Designing a minibinder against a Pseudomonas DUF1652 domain-containing protein

Target sequence: MFLSALELRNIIESSFLPKRCQCTLSPDLSMTIKVYSDRKTDHLDLMVTGINAKHLNGCREINDLIAELRVDMQNKAEVQTLHPDRKAL

Starting binder sequence: SSEEKLLLLIKAAREIRRQYERLKRSIYRLLRRVIRRRRRRRHHHHHHHHPPSSDEEEDLRELIDMAVFLYNWFREEVRYAASQISKL

Structure prediction before any mutation:
């Protein structure tokens, strides 16, 4: 992969504008992505952990990740607490 | 308000453009590296003019793929940001 970790992070963080996005990469190459609400201060519209950044080594993988995250956010699956009633059976 | 939406769009477009310019510079750096490698191999005293190595072909393909990705990413991001702002 010829993109740096900083460049990868910047691509992802810029892919949810105007919403603020924070992409962090742990030493084990596990990636966490948080997309904040543009309406409610400090509320998250999406939070995904455990993304394996070792396999984000090509354009296709990066594009697929961004598309998947956007679908998750639109389907309101970004916070599992939005579905507590269904899991409390 | 309409004024707040316009300011958000301007801010988003500036940020997307900033990232596009950074990525473009990274691609140009990689392209220059590939060109220098090909020049050095051609000017080495190889008595049997060998074709480009498979490593060089893969580097060029990756570079072309990344350039196409960057172009498509830039276009899609501006469209996506404008769409999201219109919903506010």
């Amino acid at each position: 992969m010829f993109l740096s970790a900083l460049e990868l992070r910047n691509i992802i963080e810029s892919s949810f504008l105007p919403k603020r996005c924070q992409c962090t990469l742990s030493p084990d190459l596990s990636m966490t992505i948080k997309v904040y609400s543009d309406r409610k201060t400090d509320h998250l519209d999406l939070m995904v952990t455990g993304i394996n950044a070792k396999h984000l080594n090509g354009c296709r993988e990066i594009n697929d990740l961004i598309a998947e995250l956007r679908v998750d956010m639109q389907n309101k699956a970004e916070v599992q607490t939005l579905h507590p009633d269904r899991k409390a059976l | 308000s309409s004024e707040e939406k316009l300011l958000l769009l301007i801010k988003a477009a500036r940020e997307i453009r900033r990232q596009y310019e950074r990525l473009k510079r990274s691609i140009y750096r990689l392209l220059r590296r590939v060109i220098r490698r090909r020049r050095r191999r051609r000017h080495h005293h190889h008595h049997h003019h060998h074709p480009p190595s498979s490593d060089e072909e893969e580097d060029l393909r990756e570079l072309i793929d990344m350039a196409v990705f960057l172009y498509n990413w830039f276009r899609e991001e501006v469209r996506y940001a404008a769409s999201q702002i219109s919903k506010l």

All structures and binding changes described here are computed predictions, not laboratory observations.

1. Do Leu30Phe in the binder's first helix and Gln84Leu in its second make a better binder? No, a far poorer one is predicted, so the starting design remains the incumbent, the best so far. Binder Leu30 rests against target Phe2, while binder Gln84 only grazes target Pro18 and Lys19. The variant cannot be placed reliably on the target, and neither substitution can be singled out as the cause.

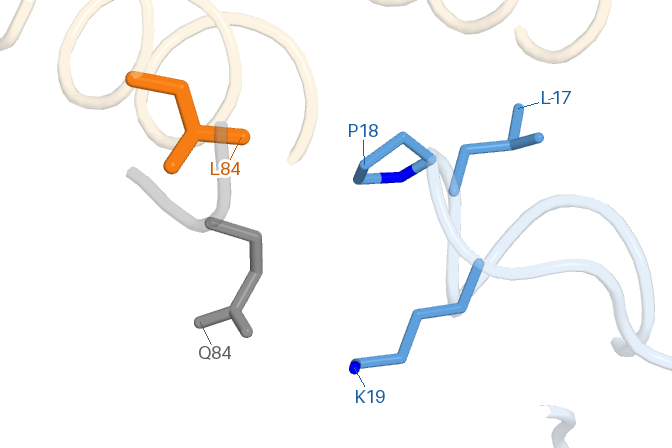
Gln84Leu, overlaid on the earlier design's pose, with the old side chain gray, the new one orange, and target Leu17, Pro18 and Lys19 blue. These views use one predicted model apiece and draw its polar contacts as dashes; a bond that most other predictions lack is treated as absent in the text.

2. Is it true that Met66Tyr, in the binder's second helix, leaves binding unaffected? No, predicted binding rises, and the variant becomes the incumbent. Like methionine, tyrosine lies against target Phe2, Leu3 and Cys59, and its broad ring may cover this nonpolar patch better. Elsewhere, binder Phe69 gains contact with target Ile11, while binder Gln19 loses its hydrogen bond and packing with target Asn10.

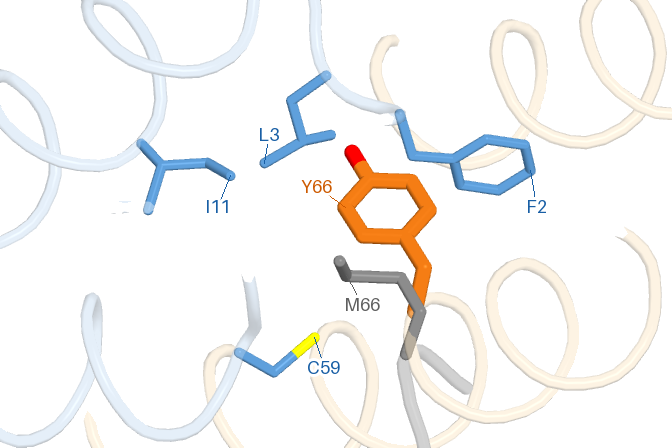
Met66Tyr with target Phe2, Leu3, Ile11 and Cys59.

3. Should Tyr80Ile, in the binder's second helix, be avoided? Yes, modelled binding drops sharply, and the incumbent stays. Binder Tyr80 lies against Arg70 on a target helix, whereas the variant has no dependable binding position. An aromatic face suits arginine's flat, charged end, and a short, branched isoleucine probably cannot imitate it.

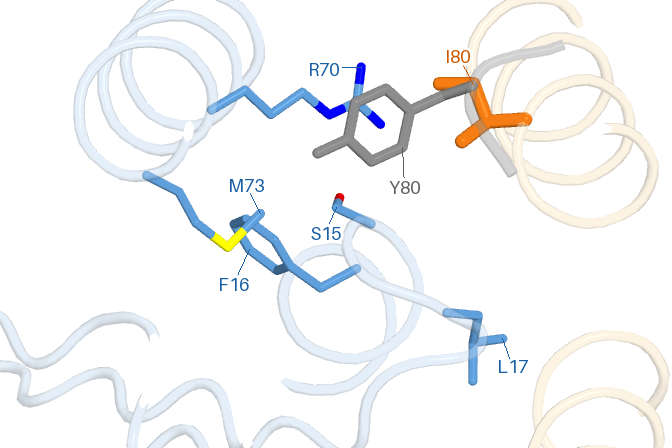
Tyr80Ile with target Ser15, Phe16, Leu17, Arg70 and Met73.

4. Does the binder with Leu30Gln and Glu77Gln still hold onto the target as well as before? Yes, it is predicted to hold even better, and both substitutions enter the incumbent. On the binder's second helix, residue 77 stays against target Ser15 and trades its salt bridge with target Arg70 for a hydrogen bond. On the first, Gln30 only brushes target Phe2 and Glu7, where leucine sat against Phe2. Binder Tyr66 also loses target Phe2. These contacts do not explain the gain, and neither substitution can take sole credit.

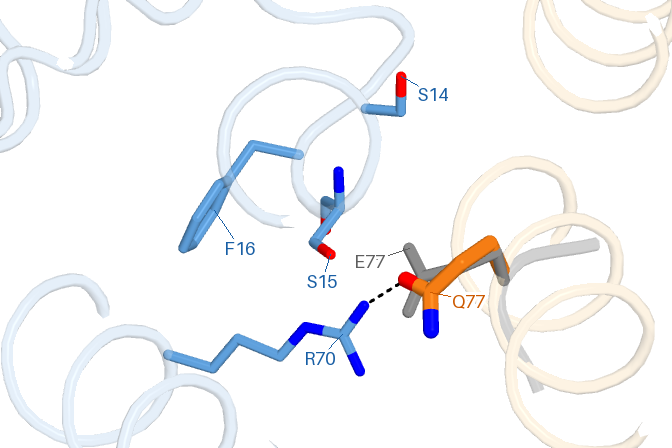
Glu77Gln with target Ser14, Ser15, Phe16 and Arg70.

5. Should the binder with Ala81Asp and Leu88Ile be considered a downgrade? Yes, a large one in the prediction, so the incumbent stands. Ala81 in the binder's second helix skims target Leu17 and Pro18, and its terminal Leu88 skims target Asp38 and Arg39. Neither replacement keeps a steady contact. Binder Tyr80 and Ile85 lose target Arg70 and Pro18, respectively, while binder Leu9 and Ala12 settle against target Pro18 and Leu17. A charge beside this nonpolar loop may displace the second helix.

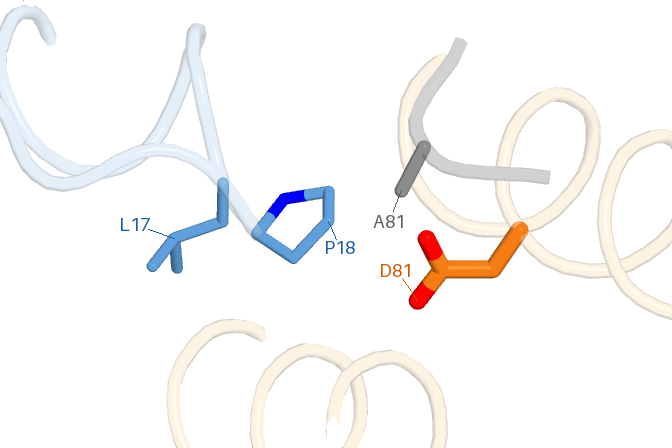
Ala81Asp with target Leu17 and Pro18.

6. Is the Leu70His version a better binder than the incumbent? No, it is computed to be poorer and is set aside. Leu70, in the binder's second helix, has no lasting target contact. Histidine reaches target Ile11, and binder Tyr80 picks up target Phe16. Added contact is not always useful: a polar ring may be costly to shield from water in such nonpolar surroundings.

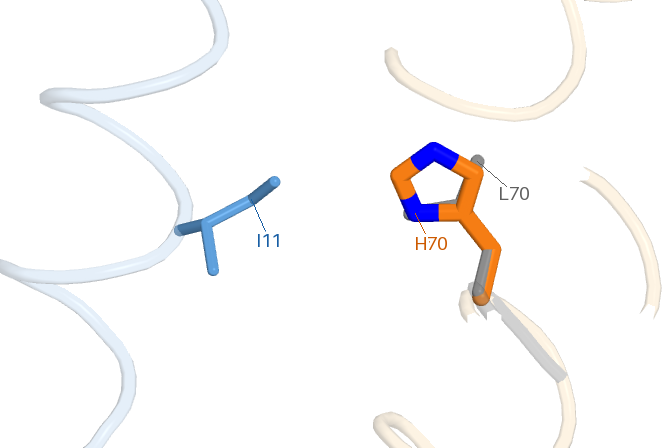
Leu70His with target Ile11.

7. Would Leu63Phe and Leu88Lys in the binder leave binding unaffected? No, binding is expected to drop, and neither is kept. Binder residue 63, in the second helix, makes no steady target contact in either form. Binder Lys88 forms a salt bridge with target Asp38, which leucine only grazed, and binder Tyr66 regains target Phe2. The contacts leave the loss unexplained, though an exposed salt bridge at a chain end is often worth little.

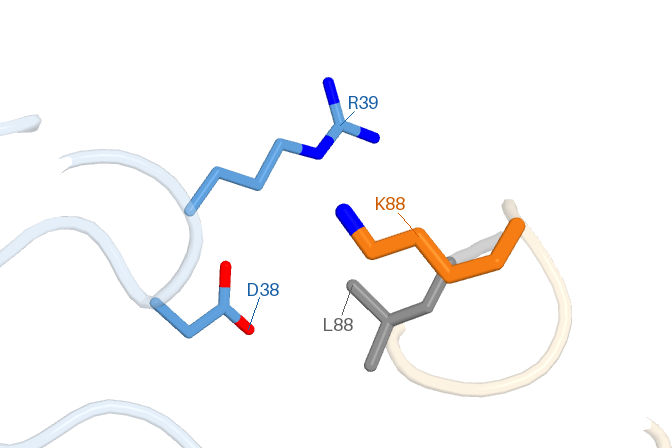
Leu88Lys with target Asp38 and Arg39.

8. Should the pairing of Glu15Leu and Ala81Val, one on each binder helix, be avoided? Yes, predicted binding falls steeply, and the incumbent stays. Binder residue 15 touches target Leu17 before and after, and binder Val81 presses on that same leucine, which alanine only skimmed. Binder Gln77 adds a hydrogen bond to the backbone of target Ser15. Crowding or the loss of glutamate's charge could be responsible, but the contacts show no clear cause.

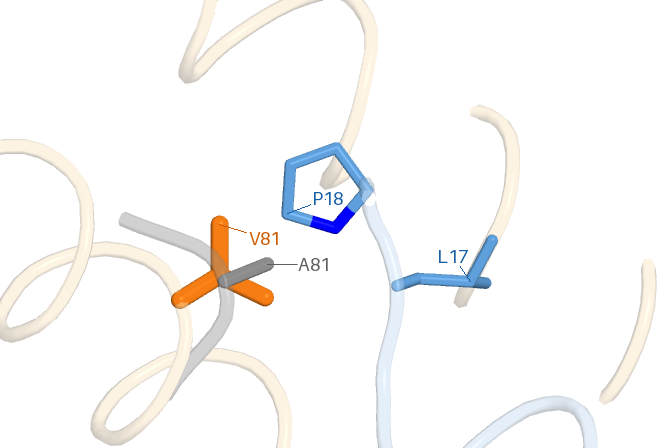
Ala81Val with target Leu17 and Pro18.

9. Does the binder with Ala12Ser hold on as well as before? Yes, about as well in the model, and the incumbent is unchanged. At this first-helix position, both side chains lightly touch target Leu17 and Pro18. Exchanging one small residue for another at the edge of the interface probably disturbs little.

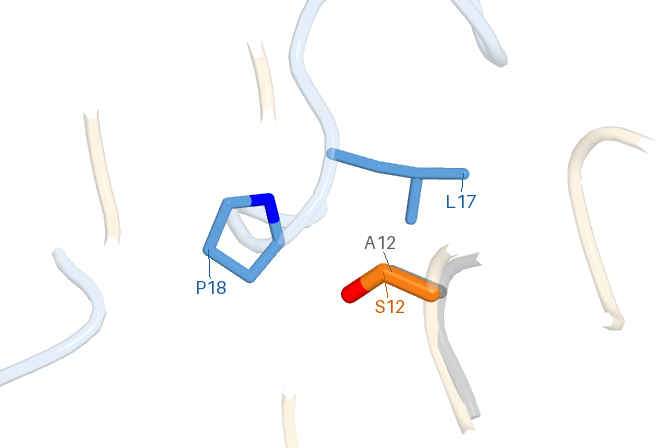
Ala12Ser with target Leu17 and Pro18.

10. Do Lys87Arg and Leu88Ala, at the binder's tail, amount to a downgrade? No, the prediction is essentially a lateral move, and neither is adopted. Binder Arg87 brushes target Gln74, where lysine had no steady partner, and binder Ala88 gives up leucine's faint contact with target Asp38 and Arg39. The tail appears to contribute little.

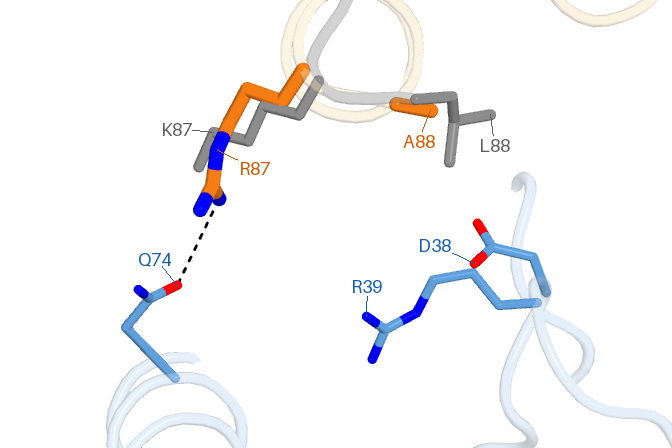
Lys87Arg and Leu88Ala with target Asp38, Arg39 and Gln74.

11. Is the version with Ile16Lys and Leu88Ser a better binder? No, it is predicted to be much poorer and is discarded. Ile16, in the binder's first helix, nestles against target Leu17, while binder Leu88 hardly reaches the target. The variant yields no trustworthy arrangement. Since trial 10 tolerates losing Leu88, the likelier cause is lysine's charge at a hydrophobic contact.

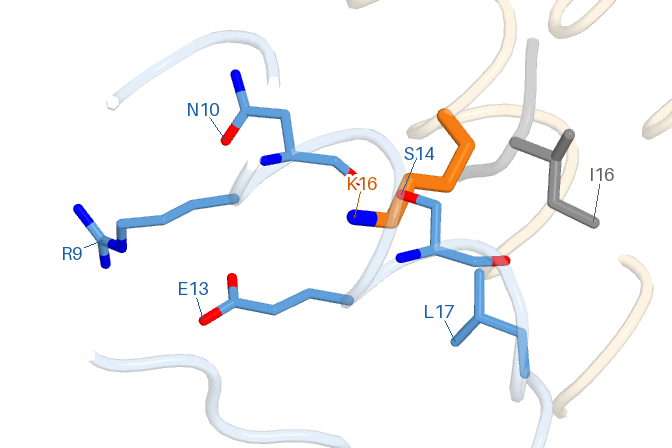
Ile16Lys, overlaid on the earlier design's pose, with target Arg9, Asn10, Glu13, Ser14 and Leu17.

12. Is it true that Tyr80Thr and Lys87Met, in the binder's second helix, leave binding unaffected? No, computed binding drops greatly, and the incumbent stands. The variant's placement is too uncertain to assign contacts. Binder Lys87 has no steady partner to lose, so suspicion falls on removing the Tyr80 ring from target Arg70, in line with trial 3.

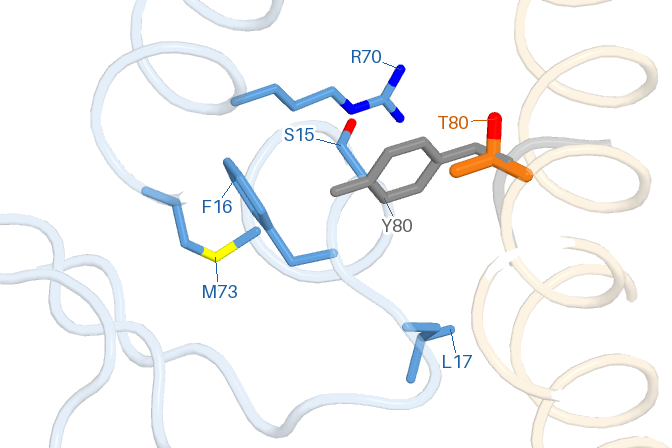
Tyr80Thr with target Ser15, Phe16, Leu17, Arg70 and Met73.

13. Should Ala12Ser with Gln19Leu, both in the binder's first helix, be avoided? No, the pair boosts predicted binding and joins the incumbent. Binder Ser12 keeps alanine's light touch on target Leu17 and Pro18. Binder Gln19 only grazes target Asn10 and Ser14, whereas leucine fits against Asn10 and Ile11 on that target helix. Because Ala12Ser alone is neutral in trial 9, the gain probably comes from replacing an underused polar side chain with one that meets a hydrophobic surface.

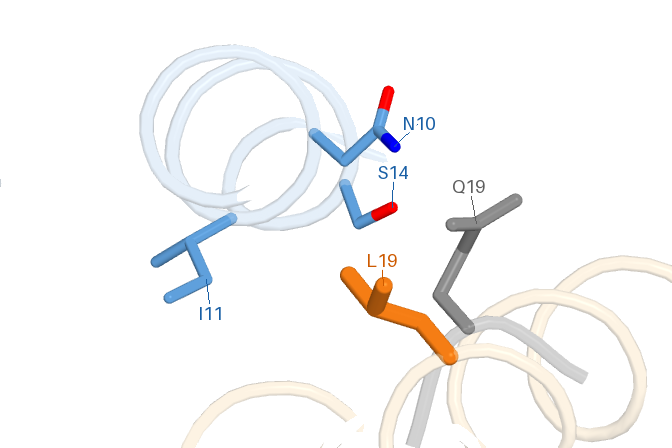
Gln19Leu with target Asn10, Ile11 and Ser14.

14. Does the binder with Ile16Val and Glu62Gln still hold on as well? Yes, about as well by prediction, though neither is carried forward. Valine, one carbon smaller, only skims target Ser14 and Leu17, where isoleucine sat firmly against Leu17. On the binder's second helix, Gln62 likewise touches target Phe2 more lightly than glutamate does. Both contacts loosen without an evident net cost.

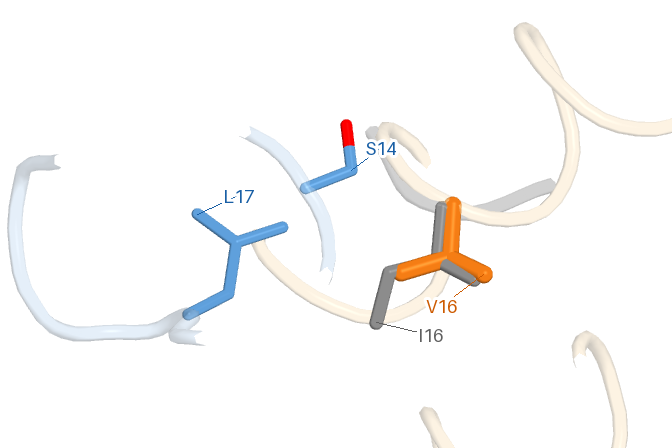
Ile16Val with target Ser14 and Leu17.

15. Should the binder with Ile16Val alone be considered a downgrade? Yes, a large predicted downgrade, so the incumbent keeps Ile16. Close contact with target Leu17 again fades to a light touch on Ser14 and Leu17, although binder Phe69 gains target Ile11. Looser packing may contribute, but trial 14 tolerates the same loosening. Glu62Gln may compensate there, or the prediction may be variable; the contacts do not settle it.

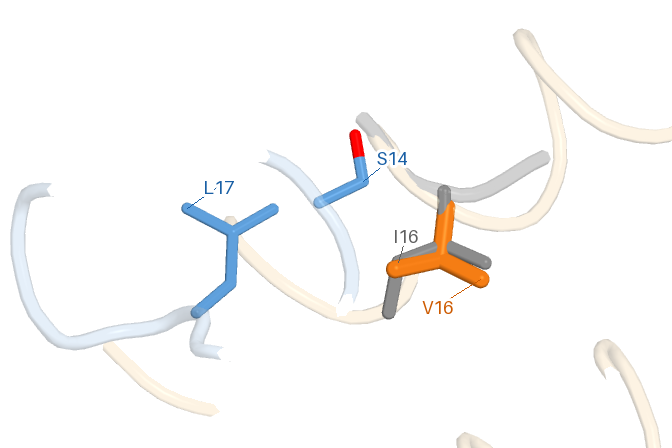
Ile16Val beside target Ser14 and Leu17.

16. Do Leu70His and Ala81Leu, in the binder's second helix, make a better binder? No, the modelled binder is far poorer, and both are dropped. Binder His70 again reaches target Ile11, while binder Leu81, like alanine, only skims target Leu17 and Pro18. Binder Tyr66 gains a hydrogen bond to target Glu7 and binder Phe69 meets target Ile11, but binder Ile85 loses target Pro18. Leu70His alone costs less on an earlier incumbent, suggesting that bulk at position 81 adds harm.

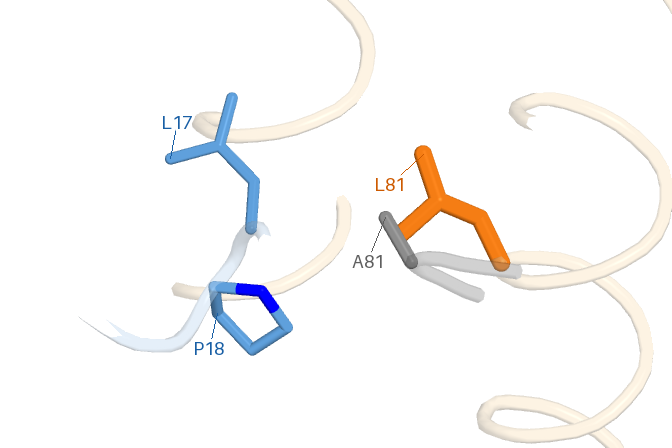
Ala81Leu with target Leu17 and Pro18.

17. Would Lys5Arg and Leu70His in the binder leave binding unaffected? No, predicted binding drops, and the incumbent stays. Binder residue 5, early in the first helix, has no steady target contact either way. Binder His70 brushes target Leu3 and Ile11, where leucine had no lasting partner. The resemblance to trial 6 points to histidine as the likely cause.

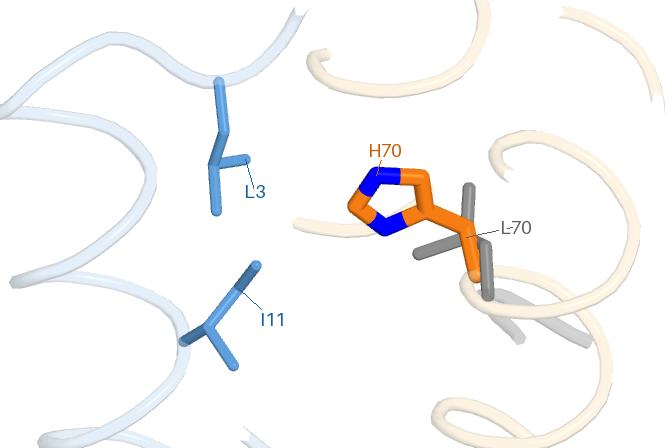
Leu70His with target Leu3 and Ile11.

18. Should the binder combination of Ile16Gln and Tyr66Val be avoided? Yes, computed binding falls heavily, and neither is kept. In the incumbent, binder Ile16 meets target Leu17, and binder Tyr66 covers target Phe2 and Leu3. The variant has no reliable bound position. Making the first site polar or shrinking the second could each undermine hydrophobic packing, and this trial cannot separate them.

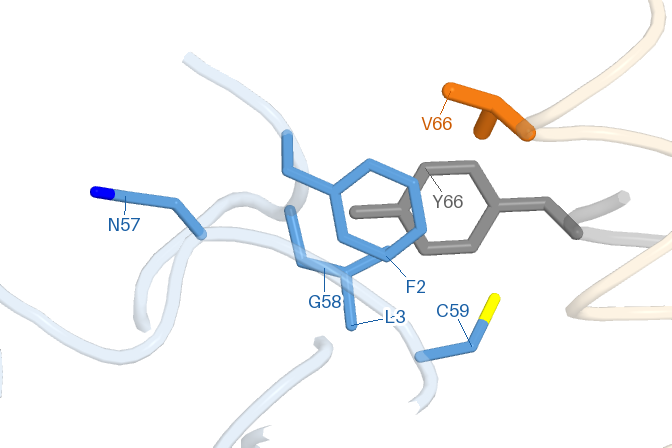
Tyr66Val with target Phe2, Leu3, Asn57, Gly58 and Cys59.

19. With Tyr80Ile made on the present incumbent, does the binder hold on as well as before? No, it is predicted to hold far less well, so tyrosine stays. As in trial 3, removing the ring that lies against target Arg70 leaves no credible complex. The substitutions adopted since then apparently cannot make up for it.

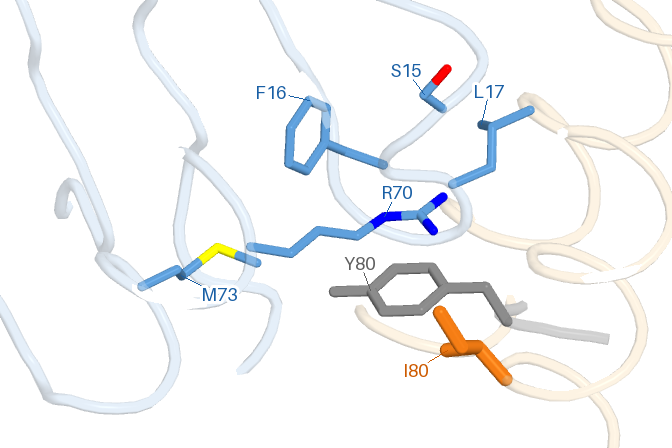
Tyr80Ile, overlaid on the earlier design's pose, with target Ser15, Phe16, Leu17, Arg70 and Met73.

The best design overall comes from trial 13. It carries Ala12Ser, Gln19Leu, Leu30Gln, Met66Tyr and Glu77Gln, and is predicted to bind far better than the starting design, with a confidently modelled interface.

Final binder sequence: SSEEKLLLLIKSAREIRRLYERLKRSIYRQLRRVIRRRRRRRHHHHHHHHPPSSDEEEDLRELIDYAVFLYNWFREQVRYAASQISKL

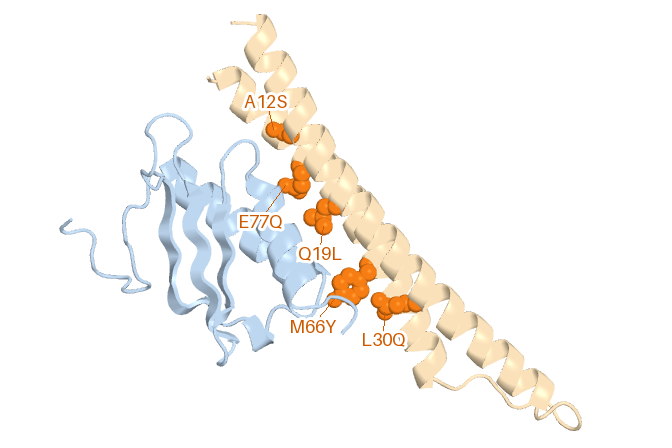
The whole final complex, with the target pale blue, the binder pale orange, and side chains that differ from the start as orange spheres.

The predictions favor a largely hydrophobic face spread over both binder helices. On the first, Leu19 and Leu23 cover the target helix around Glu7, Asn10 and Ile11, with leucine apparently preferable to glutamine at 19. Binder Glu15 and Ile16 meet target Leu17, and binder Leu8 and Ile85 meet target Pro18.

On the second helix, they favor aromatic side chains: Tyr66 against target Phe2 and Leu3, and especially Tyr80 against target Arg70. Binder Phe69 covers target Cys59, Ile62 and Asn63, while binder Trp73 lies against target Ile11 and Ser14 and hydrogen-bonds to Ser15, though neither position is varied. Binder Glu62 and Leu63 also adjoin target Phe2 in the final model. Neutral polar side chains, tested only together, suit binder positions 30 and 77, where glutamines hydrogen-bond to the target's Phe2 backbone and Arg70, respectively.

In the binder, the predictions disfavor short, branched residues at 80 and histidine at 70. Position 16 is safest as isoleucine and 81 as alanine, although that evidence comes mostly from paired substitutions and is mixed for valine at 16. No variant altering the tail at 87 or 88 improves predicted binding, even with a new salt bridge, so an added contact is not enough reason to keep a substitution.